# Shaping a nanobody against an S4 domain protein

The target is an RNA-binding S4 domain-containing protein. The binding site runs from a helix into a stretch of loop, where exposed leucines sit beside several positively charged residues.

Target sequence: MPETKKIKINTEYIKLDQLLKFAGLTMTGGEAKTAVASGSVMVNGAPCLLRGKKIRAGDTVSYNGVVIEVISQ

Starting nanobody: QVQLQESGGGLVQAGGSLRLSCAASGSISSNDVLGWYRQAPGKQRELVAHSEEGEPPTYADSVKGRFTISRDNAKNTVYLQMNSLKPEDTAVYYCNAQRLLPSGNVDTYWGQGTQVTVSS

Computed backbone of the complex, before any changes:
Amino acid sequence: MPETKKIKINTEYIKLDQLLKFAGLTMTGGEAKTAVASGSVMVNGAPCLLRGKKIRAGDTVSYNGVVIEVISQ
Amino acid sequence: QVQLQESGGGLVQAGGSLRLSCAASGSISSNDVLGWYRQAPGKQRELVAHSEEGEPPTYADSVKGRFTISRDNAKNTVYLQMNSLKPEDTAVYYCNAQRLLPSGNVDTYWGQGTQVTVSS
Repeated sequence: MPETKKIKINTEYIKLDQLLKFAGLTMTGGEAKTAVASGSVMVNGAPCLLRGKKIRAGDTVSYNGVVIEVISQ
Repeated sequence: QVQLQESGGGLVQAGGSLRLSCAASGSISSNDVLGWYRQAPGKQRELVAHSEEGEPPTYADSVKGRFTISRDNAKNTVYLQMNSLKPEDTAVYYCNAQRLLPSGNVDTYWGQGTQVTVSS
């Protein structure tokens, strides 16, 4: 069963690797880099291998059985 | 715009080898992440391997030590050398390219796929 988290950002965007760390799905930037490179990270339902992708309010990111809904403010 | 075309698939006995090629029509940047995915009947598509400039290649655990990805930027081609093939490697193999745009969006390109069938 996927776990769903809502993550508020107070900026226009957050980079994918930073989001994984900010949301607590990874402990370090190196771990986030590895997670993205593994092919296990989905953005809006599509696999994403690019850790520099800008994630904005309204985007959905999934990794390791957790779904993140990114919201503003 | 990039178009990707796979070749080299076919039928092979377990323990055999195949080399897949993916030719790109259009410019491939050194910053593009190039890779191979596969999809077996009734299963979700999974990452097999990818190549990113300046980084070691990444492989799925199920293929490590047996498959090798390589990239020839001068020929706009990515290869997948598949050794010690097993029946569970049977799938349609797709070439994939991902490009990070200045906007922060990602353009994704897929090939049409090439069938690999490994008989026991």

Both chains are numbered sequentially, without an antibody numbering scheme. Mutated residues always belong to the nanobody, and the residues they touch belong to the target. Nothing here has been made or tested, so every structure and binding effect is a prediction. Each candidate is built from, and compared with, the best so far, called the working design.

## 1. What do four mutations across the three CDRs do?

The candidate combines Val33 to Thr, Thr58 to Asp, Arg99 to Lys and Gly104 to Thr. Val33 rests against Leu49 and Leu50, Thr58 grazes Ala37, Arg99 grazes Leu50, and Gly104 makes a backbone-to-backbone hydrogen bond with Lys54.

Predicted binding is sharply reduced, with no reliable pose. Putting a hydroxyl beside two leucines may be costly, but any of the four could be responsible.

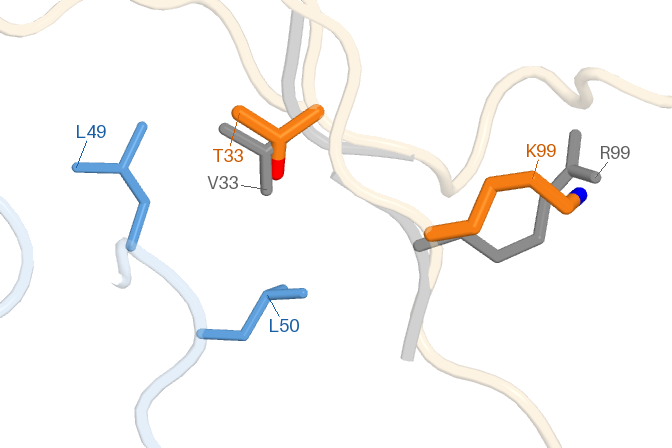
Val33 to Thr and Arg99 to Lys, overlaid on the earlier pose near target Leu49 and Leu50, with old side chains gray, new ones orange and target residues blue. Here and below, any dashes link polar atoms that lie close in one sampled model; only those that persist from model to model count as bonds in the text.

## 2. How does tryptophan fare beside the leucines?

Val33 to Trp enlarges the CDR1 residue touching Leu49 and Leu50, while Thr58 to Ser trims the one near Ala37.

The pair leaves predicted binding much reduced and the pose uncertain. Tryptophan may be too bulky here, though the serine could also contribute.

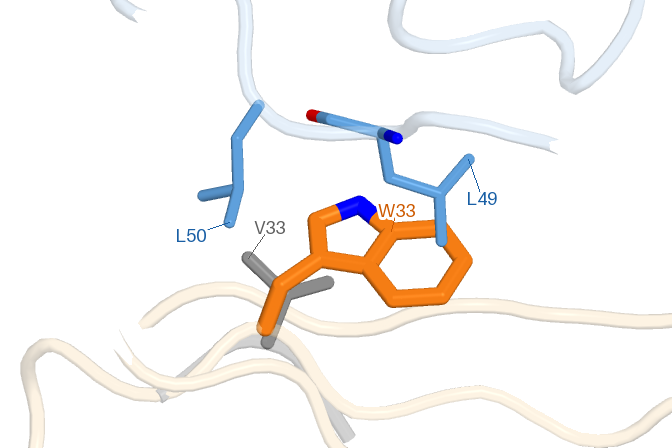
Val33 to Trp beside target Leu49 and Leu50, overlaid on the earlier pose.

## 3. What happens when two contact residues grow?

Here His50 to Tyr joins Val106 to Leu. His50, in CDR2, hydrogen-bonds to the backbone of Ala37 and lies against Ala37 and Leu49. Val106, in CDR3, contacts Leu50 and Lys53.

Predicted binding is greatly reduced, and no dependable complex emerges. Either larger side chain might crowd its neighbors.

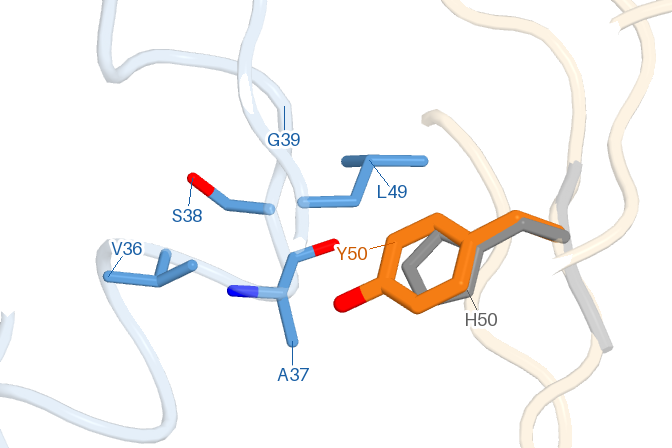
His50 to Tyr near target Ala37, Ser38 and Leu49, overlaid on the earlier pose.

## 4. What follows from a shift in polar groups and charge?

The mutations are His50 to Gln, Glu55 to Gln, Arg99 to Glu and Asn105 to Gly. His50 bonds to Ala37, and Glu55 forms a salt bridge with Lys33. Arg99 only brushes Leu50, as Asn105 does Lys53 and Arg56.

The result is a steep reduction in predicted binding, without a trustworthy pose. Neutral glutamine cannot keep the salt bridge, which is one of several possible causes.

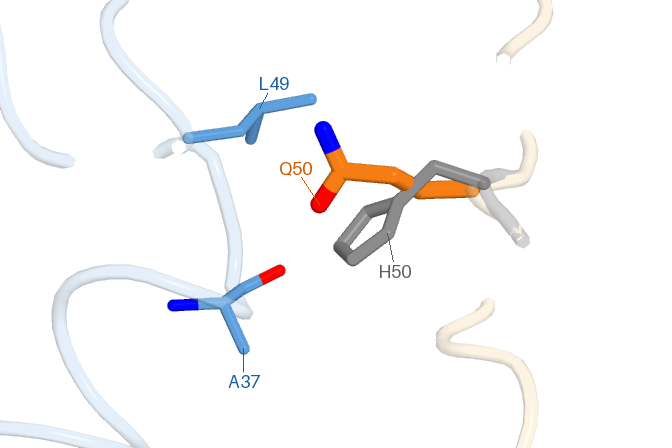
His50 to Gln near target Ala37 and Leu49, overlaid on the earlier pose.

## 5. What does a side chain at position 104 do?

Gly104 to His alters the CDR3 residue whose backbone pairs with that of Lys54.

This alone strongly reduces predicted binding and leaves the pose unsettled. Glycine may permit a backbone shape or close approach that both histidine and the earlier threonine hinder.

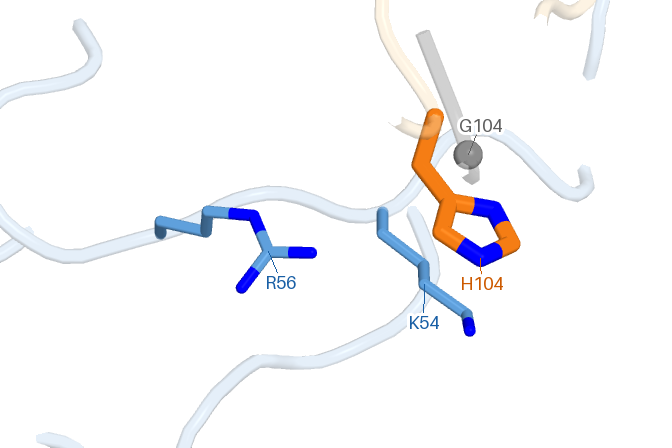
Gly104 to His with target Lys54 and Arg56.

## 6. How does a more hydrophobic surface behave?

This candidate carries Val33 to Leu, Arg99 to Leu, Leu100 to Ile and Asn105 to Tyr. Val33 contacts both target leucines, and Leu100 sits against Leu50 and Gly52. Arg99 and Asn105 touch the target only lightly.

Predicted binding is heavily reduced, with no convincing pose. Shape may matter more than added hydrophobicity, although the four effects cannot be separated.

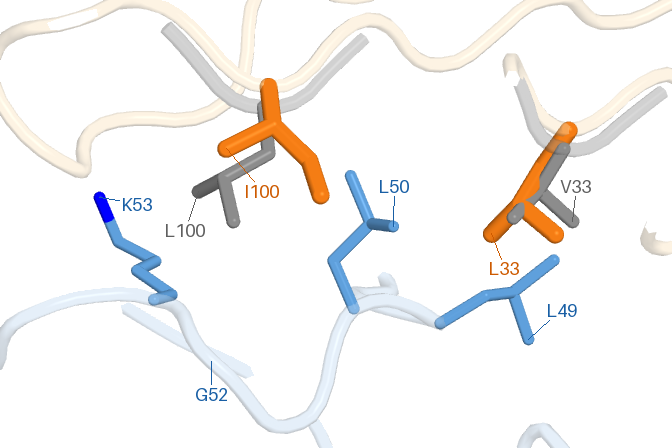
Leu100 to Ile and Val33 to Leu near target Leu49, Leu50 and Gly52, overlaid on the earlier pose.

## 7. What about two conservative swaps in CDR3?

Arg99 to Lys keeps the charge of a residue grazing Leu50. Leu100 to Ile keeps the size of one nestled against Leu50 and Gly52.

Together they reduce predicted binding by a wide margin, and the pose is unreliable. Isoleucine branches closer to the backbone, which could distort the loop, but lysine may share the responsibility.

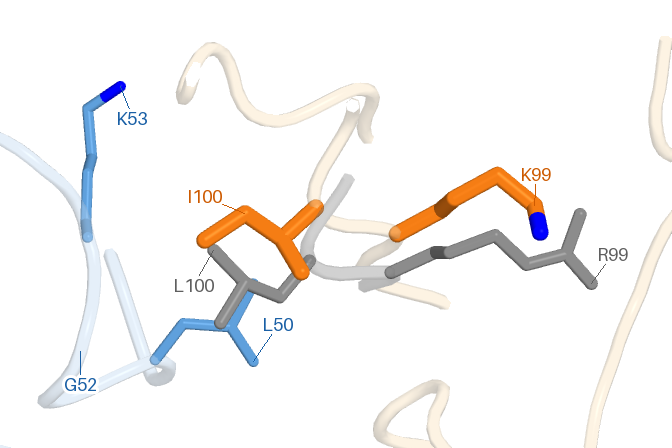
Leu100 to Ile and Arg99 to Lys with target Leu50, Gly52 and Lys53.

## 8. How do the two threonines fare in different company?

Val33 to Thr and Gly104 to Thr return, with Arg99 to Tyr and Ser103 to Arg. Val33 and Arg99 meet the leucine patch, while the backbones of Ser103 and Gly104 bond to Arg56 and Lys54, respectively.

Predicted binding is again much reduced, with no clear pose. Possible causes include losing the glycine and bringing arginine toward a positive surface.

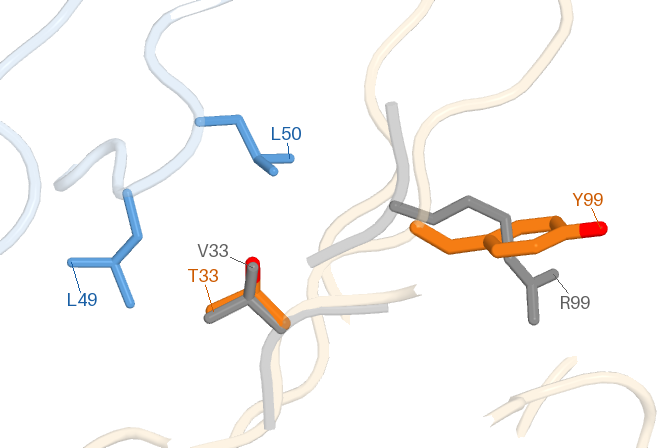
Val33 to Thr and Arg99 to Tyr near target Leu49 and Leu50, overlaid on the earlier pose.

## 9. What does isoleucine do at position 98?

Gln98 to Ile replaces a CDR3 residue that hydrogen-bonds to the backbones of Pro47 and Leu49 and presses against Leu49 and Leu50.

One mutation is enough to reduce predicted binding drastically and leave no credible pose. Isoleucine's side chain cannot hydrogen-bond, so it probably leaves target backbone groups without a partner.

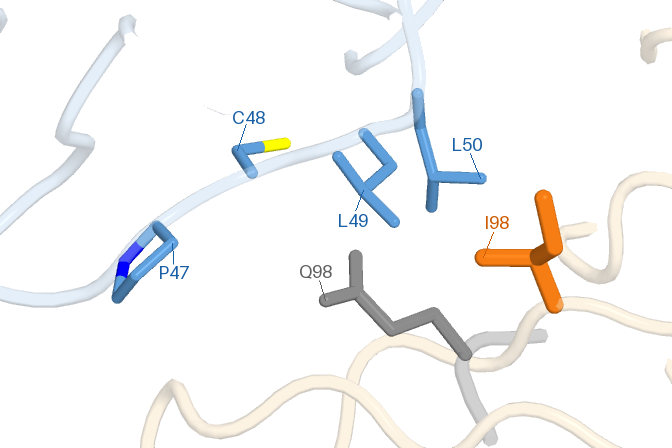
Gln98 to Ile with target Pro47, Cys48, Leu49 and Leu50.

## 10. How does the tip of CDR3 respond to larger residues?

Pro102 to Met comes with Ser103 to Tyr. Pro102 skims Lys54, and the backbone of Ser103 bonds to Arg56.

Predicted binding is severely reduced, and the pose is in doubt. Losing proline's rigidity or adding tyrosine's bulk could disturb the turn.

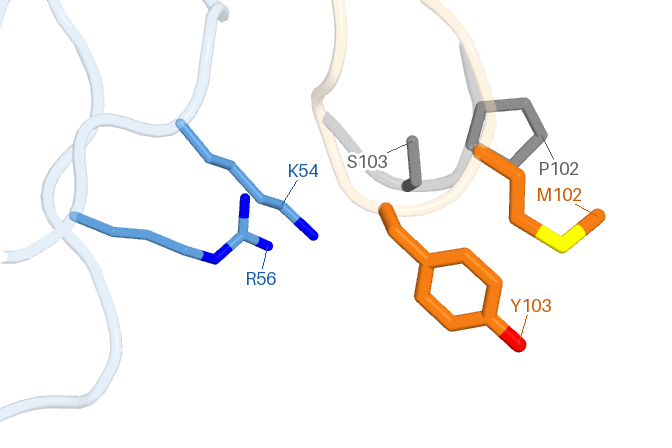
Ser103 to Tyr and Pro102 to Met with target Lys54 and Arg56.

## 11. How much does a light contact matter?

Asn105 to Leu changes a residue that just reaches Lys53 and Arg56.

A large reduction in predicted binding follows, with no reliable pose. Such faint contacts do not explain it, though a small polar residue may support the CDR3 turn.

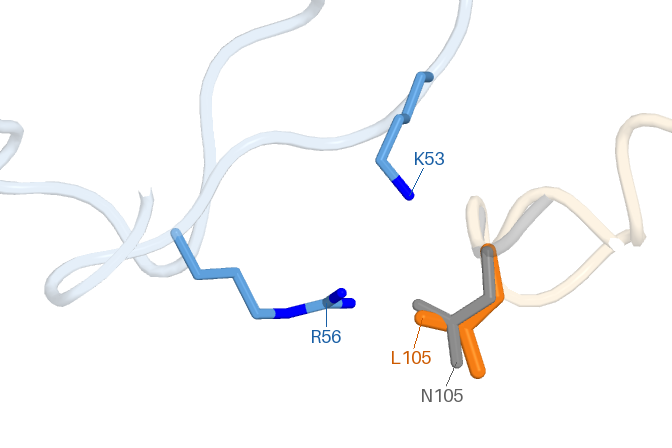
Asn105 to Leu with target Lys53 and Arg56.

## 12. What happens when a hydroxyl becomes a methyl?

Thr58 to Val keeps the branched shape of the CDR2 residue that grazes Ala37.

Predicted binding is improved, and this becomes the working design. Val58 now packs against Ala37, probably because a small nonpolar side chain suits alanine's methyl group.

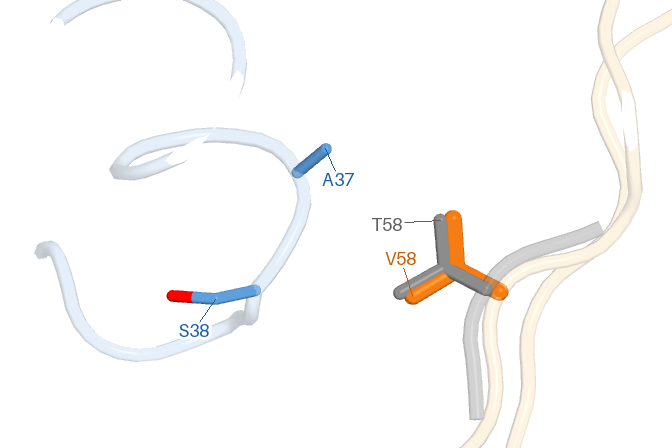
Thr58 to Val with target Ala37 and Ser38.

## 13. What does lysine at position 99 do alone?

Arg99 to Lys is now the only mutation, at a residue in slight contact with Leu50.

Predicted binding is reduced, so Arg99 stays. Lysine brushes Leu50 just as arginine does, and the contacts offer no explanation.

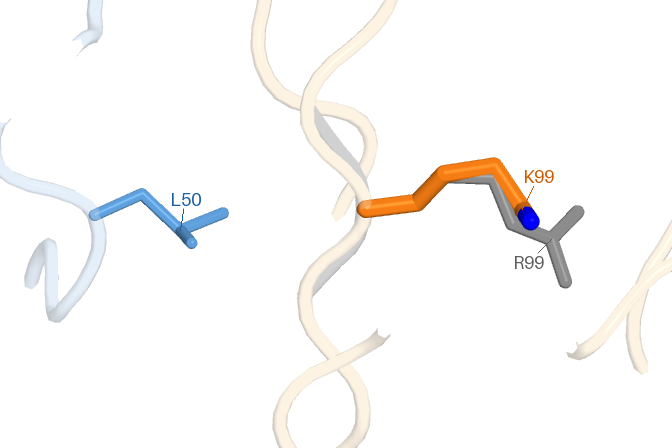
Arg99 to Lys with target Leu50.

## 14. How does a nonpolar residue fare at position 50?

His50 to Ile replaces the ring that bonds to Ala37's backbone and leans on Ala37 and Leu49.

Predicted binding is sharply reduced, without a dependable pose. Candidates containing tyrosine or glutamine here also fare poorly, suggesting that histidine's combination of shape and hydrogen bonding matters.

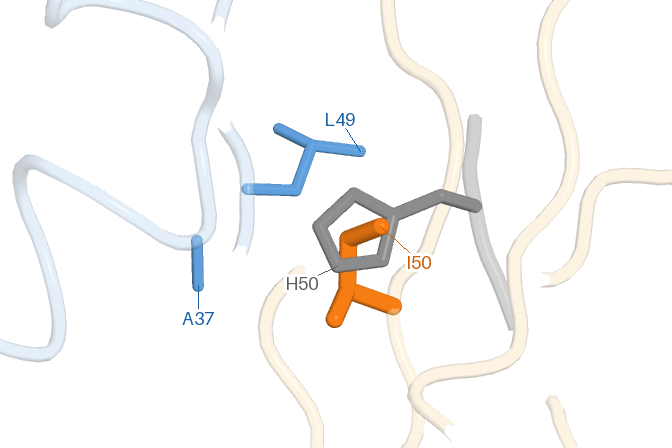
His50 to Ile with target Ala37 and Leu49.

## 15. What do two mutations at the margins do?

Pro57 to Leu changes a CDR2 residue with no lasting target contact. Asn105 to Asp adds negative charge to one that now grazes only Lys53.

The pair improves predicted binding, and both join Val58 in the working design. Neither gains a contact. Aspartate stays small and polar and may complement the positive surface, but its effect is not isolated.

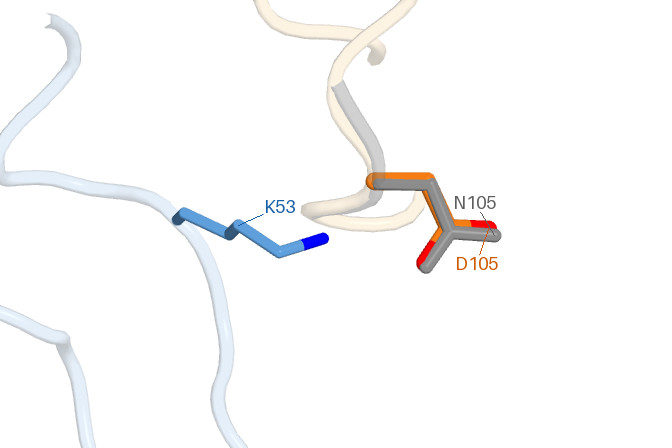
Asn105 to Asp with target Lys53.

## 16. What comes of resizing four side chains?

The candidate has Glu55 to Asp, Val58 to Ile, Asp105 to Arg and Val106 to Tyr. Glu55 pairs with Lys33, Val58 meets Ala37, Asp105 skims Lys53, and Val106 lies against Leu50 and Lys53.

Predicted binding is greatly reduced, with an uncertain pose. A shorter reach to Lys33, repulsion near Lys53 or crowding could each contribute.

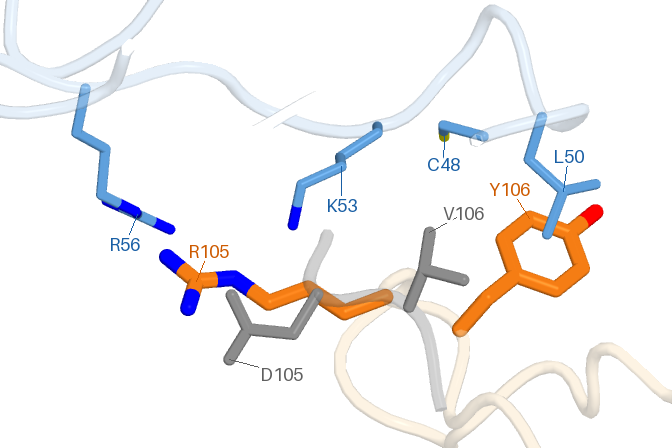
Val106 to Tyr and Asp105 to Arg near target Leu50, Lys53 and Arg56, overlaid on the earlier pose.

## 17. What does a negative charge at position 104 do?

Gly104 to Glu adds an acidic side chain where the nanobody's backbone bonds to Lys54.

The mutation leaves predicted binding much reduced. Glu104 keeps that bond, packs against Lys54 and forms salt bridges with Lys15 and Lys54. However, the backbone bond of nanobody Ser103 switches from Arg56 to Lys54, and nanobody Leu100 loses its packing against Gly52. The side chain seems to shift the loop, at a cost the salt bridges do not repay.

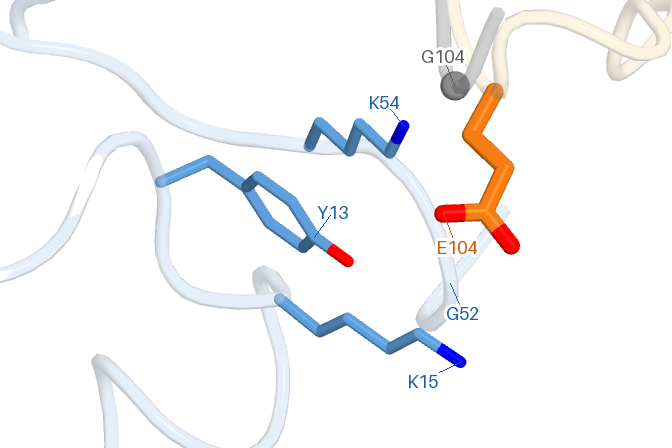
Gly104 to Glu with target Tyr13, Lys15, Gly52 and Lys54.

## 18. What about four residues with little target contact?

The mutations are Asn31 to Phe, Leu34 to Met, Glu52 to Gln and Pro102 to Arg. The first three have no persistent contact, and Pro102 only brushes Lys54.

Predicted binding is improved, and all four enter the working design. Gln52 hydrogen-bonds to the backbone of Leu49 and packs against Leu50. Nanobody Asp32 also gains contact with Leu50, while Leu100 loses it. Phe31 and Met34 remain without steady contacts, and Arg102 still grazes Lys54. Glutamine's amide can donate a bond that glutamate cannot, a plausible contributor, though no candidate isolates it.

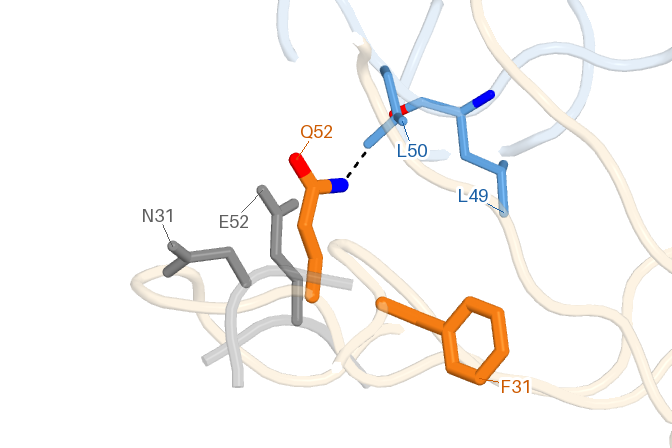
Glu52 to Gln and Asn31 to Phe with target Leu49 and Leu50.

## What does this target want from a binder?

Candidate 18 is the best overall, with a confidently modelled interface and predicted binding greatly improved over the start. It carries Asn31 to Phe, Leu34 to Met, Glu52 to Gln, Pro57 to Leu, Thr58 to Val, Pro102 to Arg and Asn105 to Asp.

Final nanobody: QVQLQESGGGLVQAGGSLRLSCAASGSISSFDVMGWYRQAPGKQRELVAHSQEGEPLVYADSVKGRFTISRDNAKNTVYLQMNSLKPEDTAVYYCNAQRLLRSGDVDTYWGQGTQVTVSS

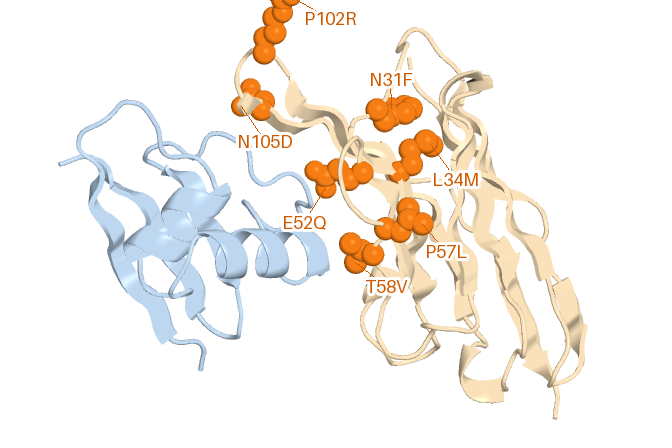
The whole final complex, with the target pale blue, the nanobody pale orange and side chains that differ from the start as orange spheres.

The predictions favor close packing around target Leu49 and Leu50, including compact valines at nanobody positions 33 and 106. Nearby, nanobody Leu100 covers target Gly52, and framework Tyr37 and Trp110 meet target Pro47.

They also favor polar side chains that reach the target's backbone: His50 to Ala37, Gln52 to Leu49, and Gln98 to Pro47 and Leu49. Nanobody Glu55 supplies negative charge for target Lys33 and Arg51. In CDR3, the preference is for Arg99, a small polar residue at 105, and Ser103 and Gly104 making backbone bonds to target Arg56 and Lys54. Valine is favored over threonine at 58, although its packing against target Ala37 is not among the final contacts.

The clearest things to avoid, by these predictions, are nonpolar replacements at nanobody positions 50, 98 and 105, and a side chain at 104, even one that gains salt bridges.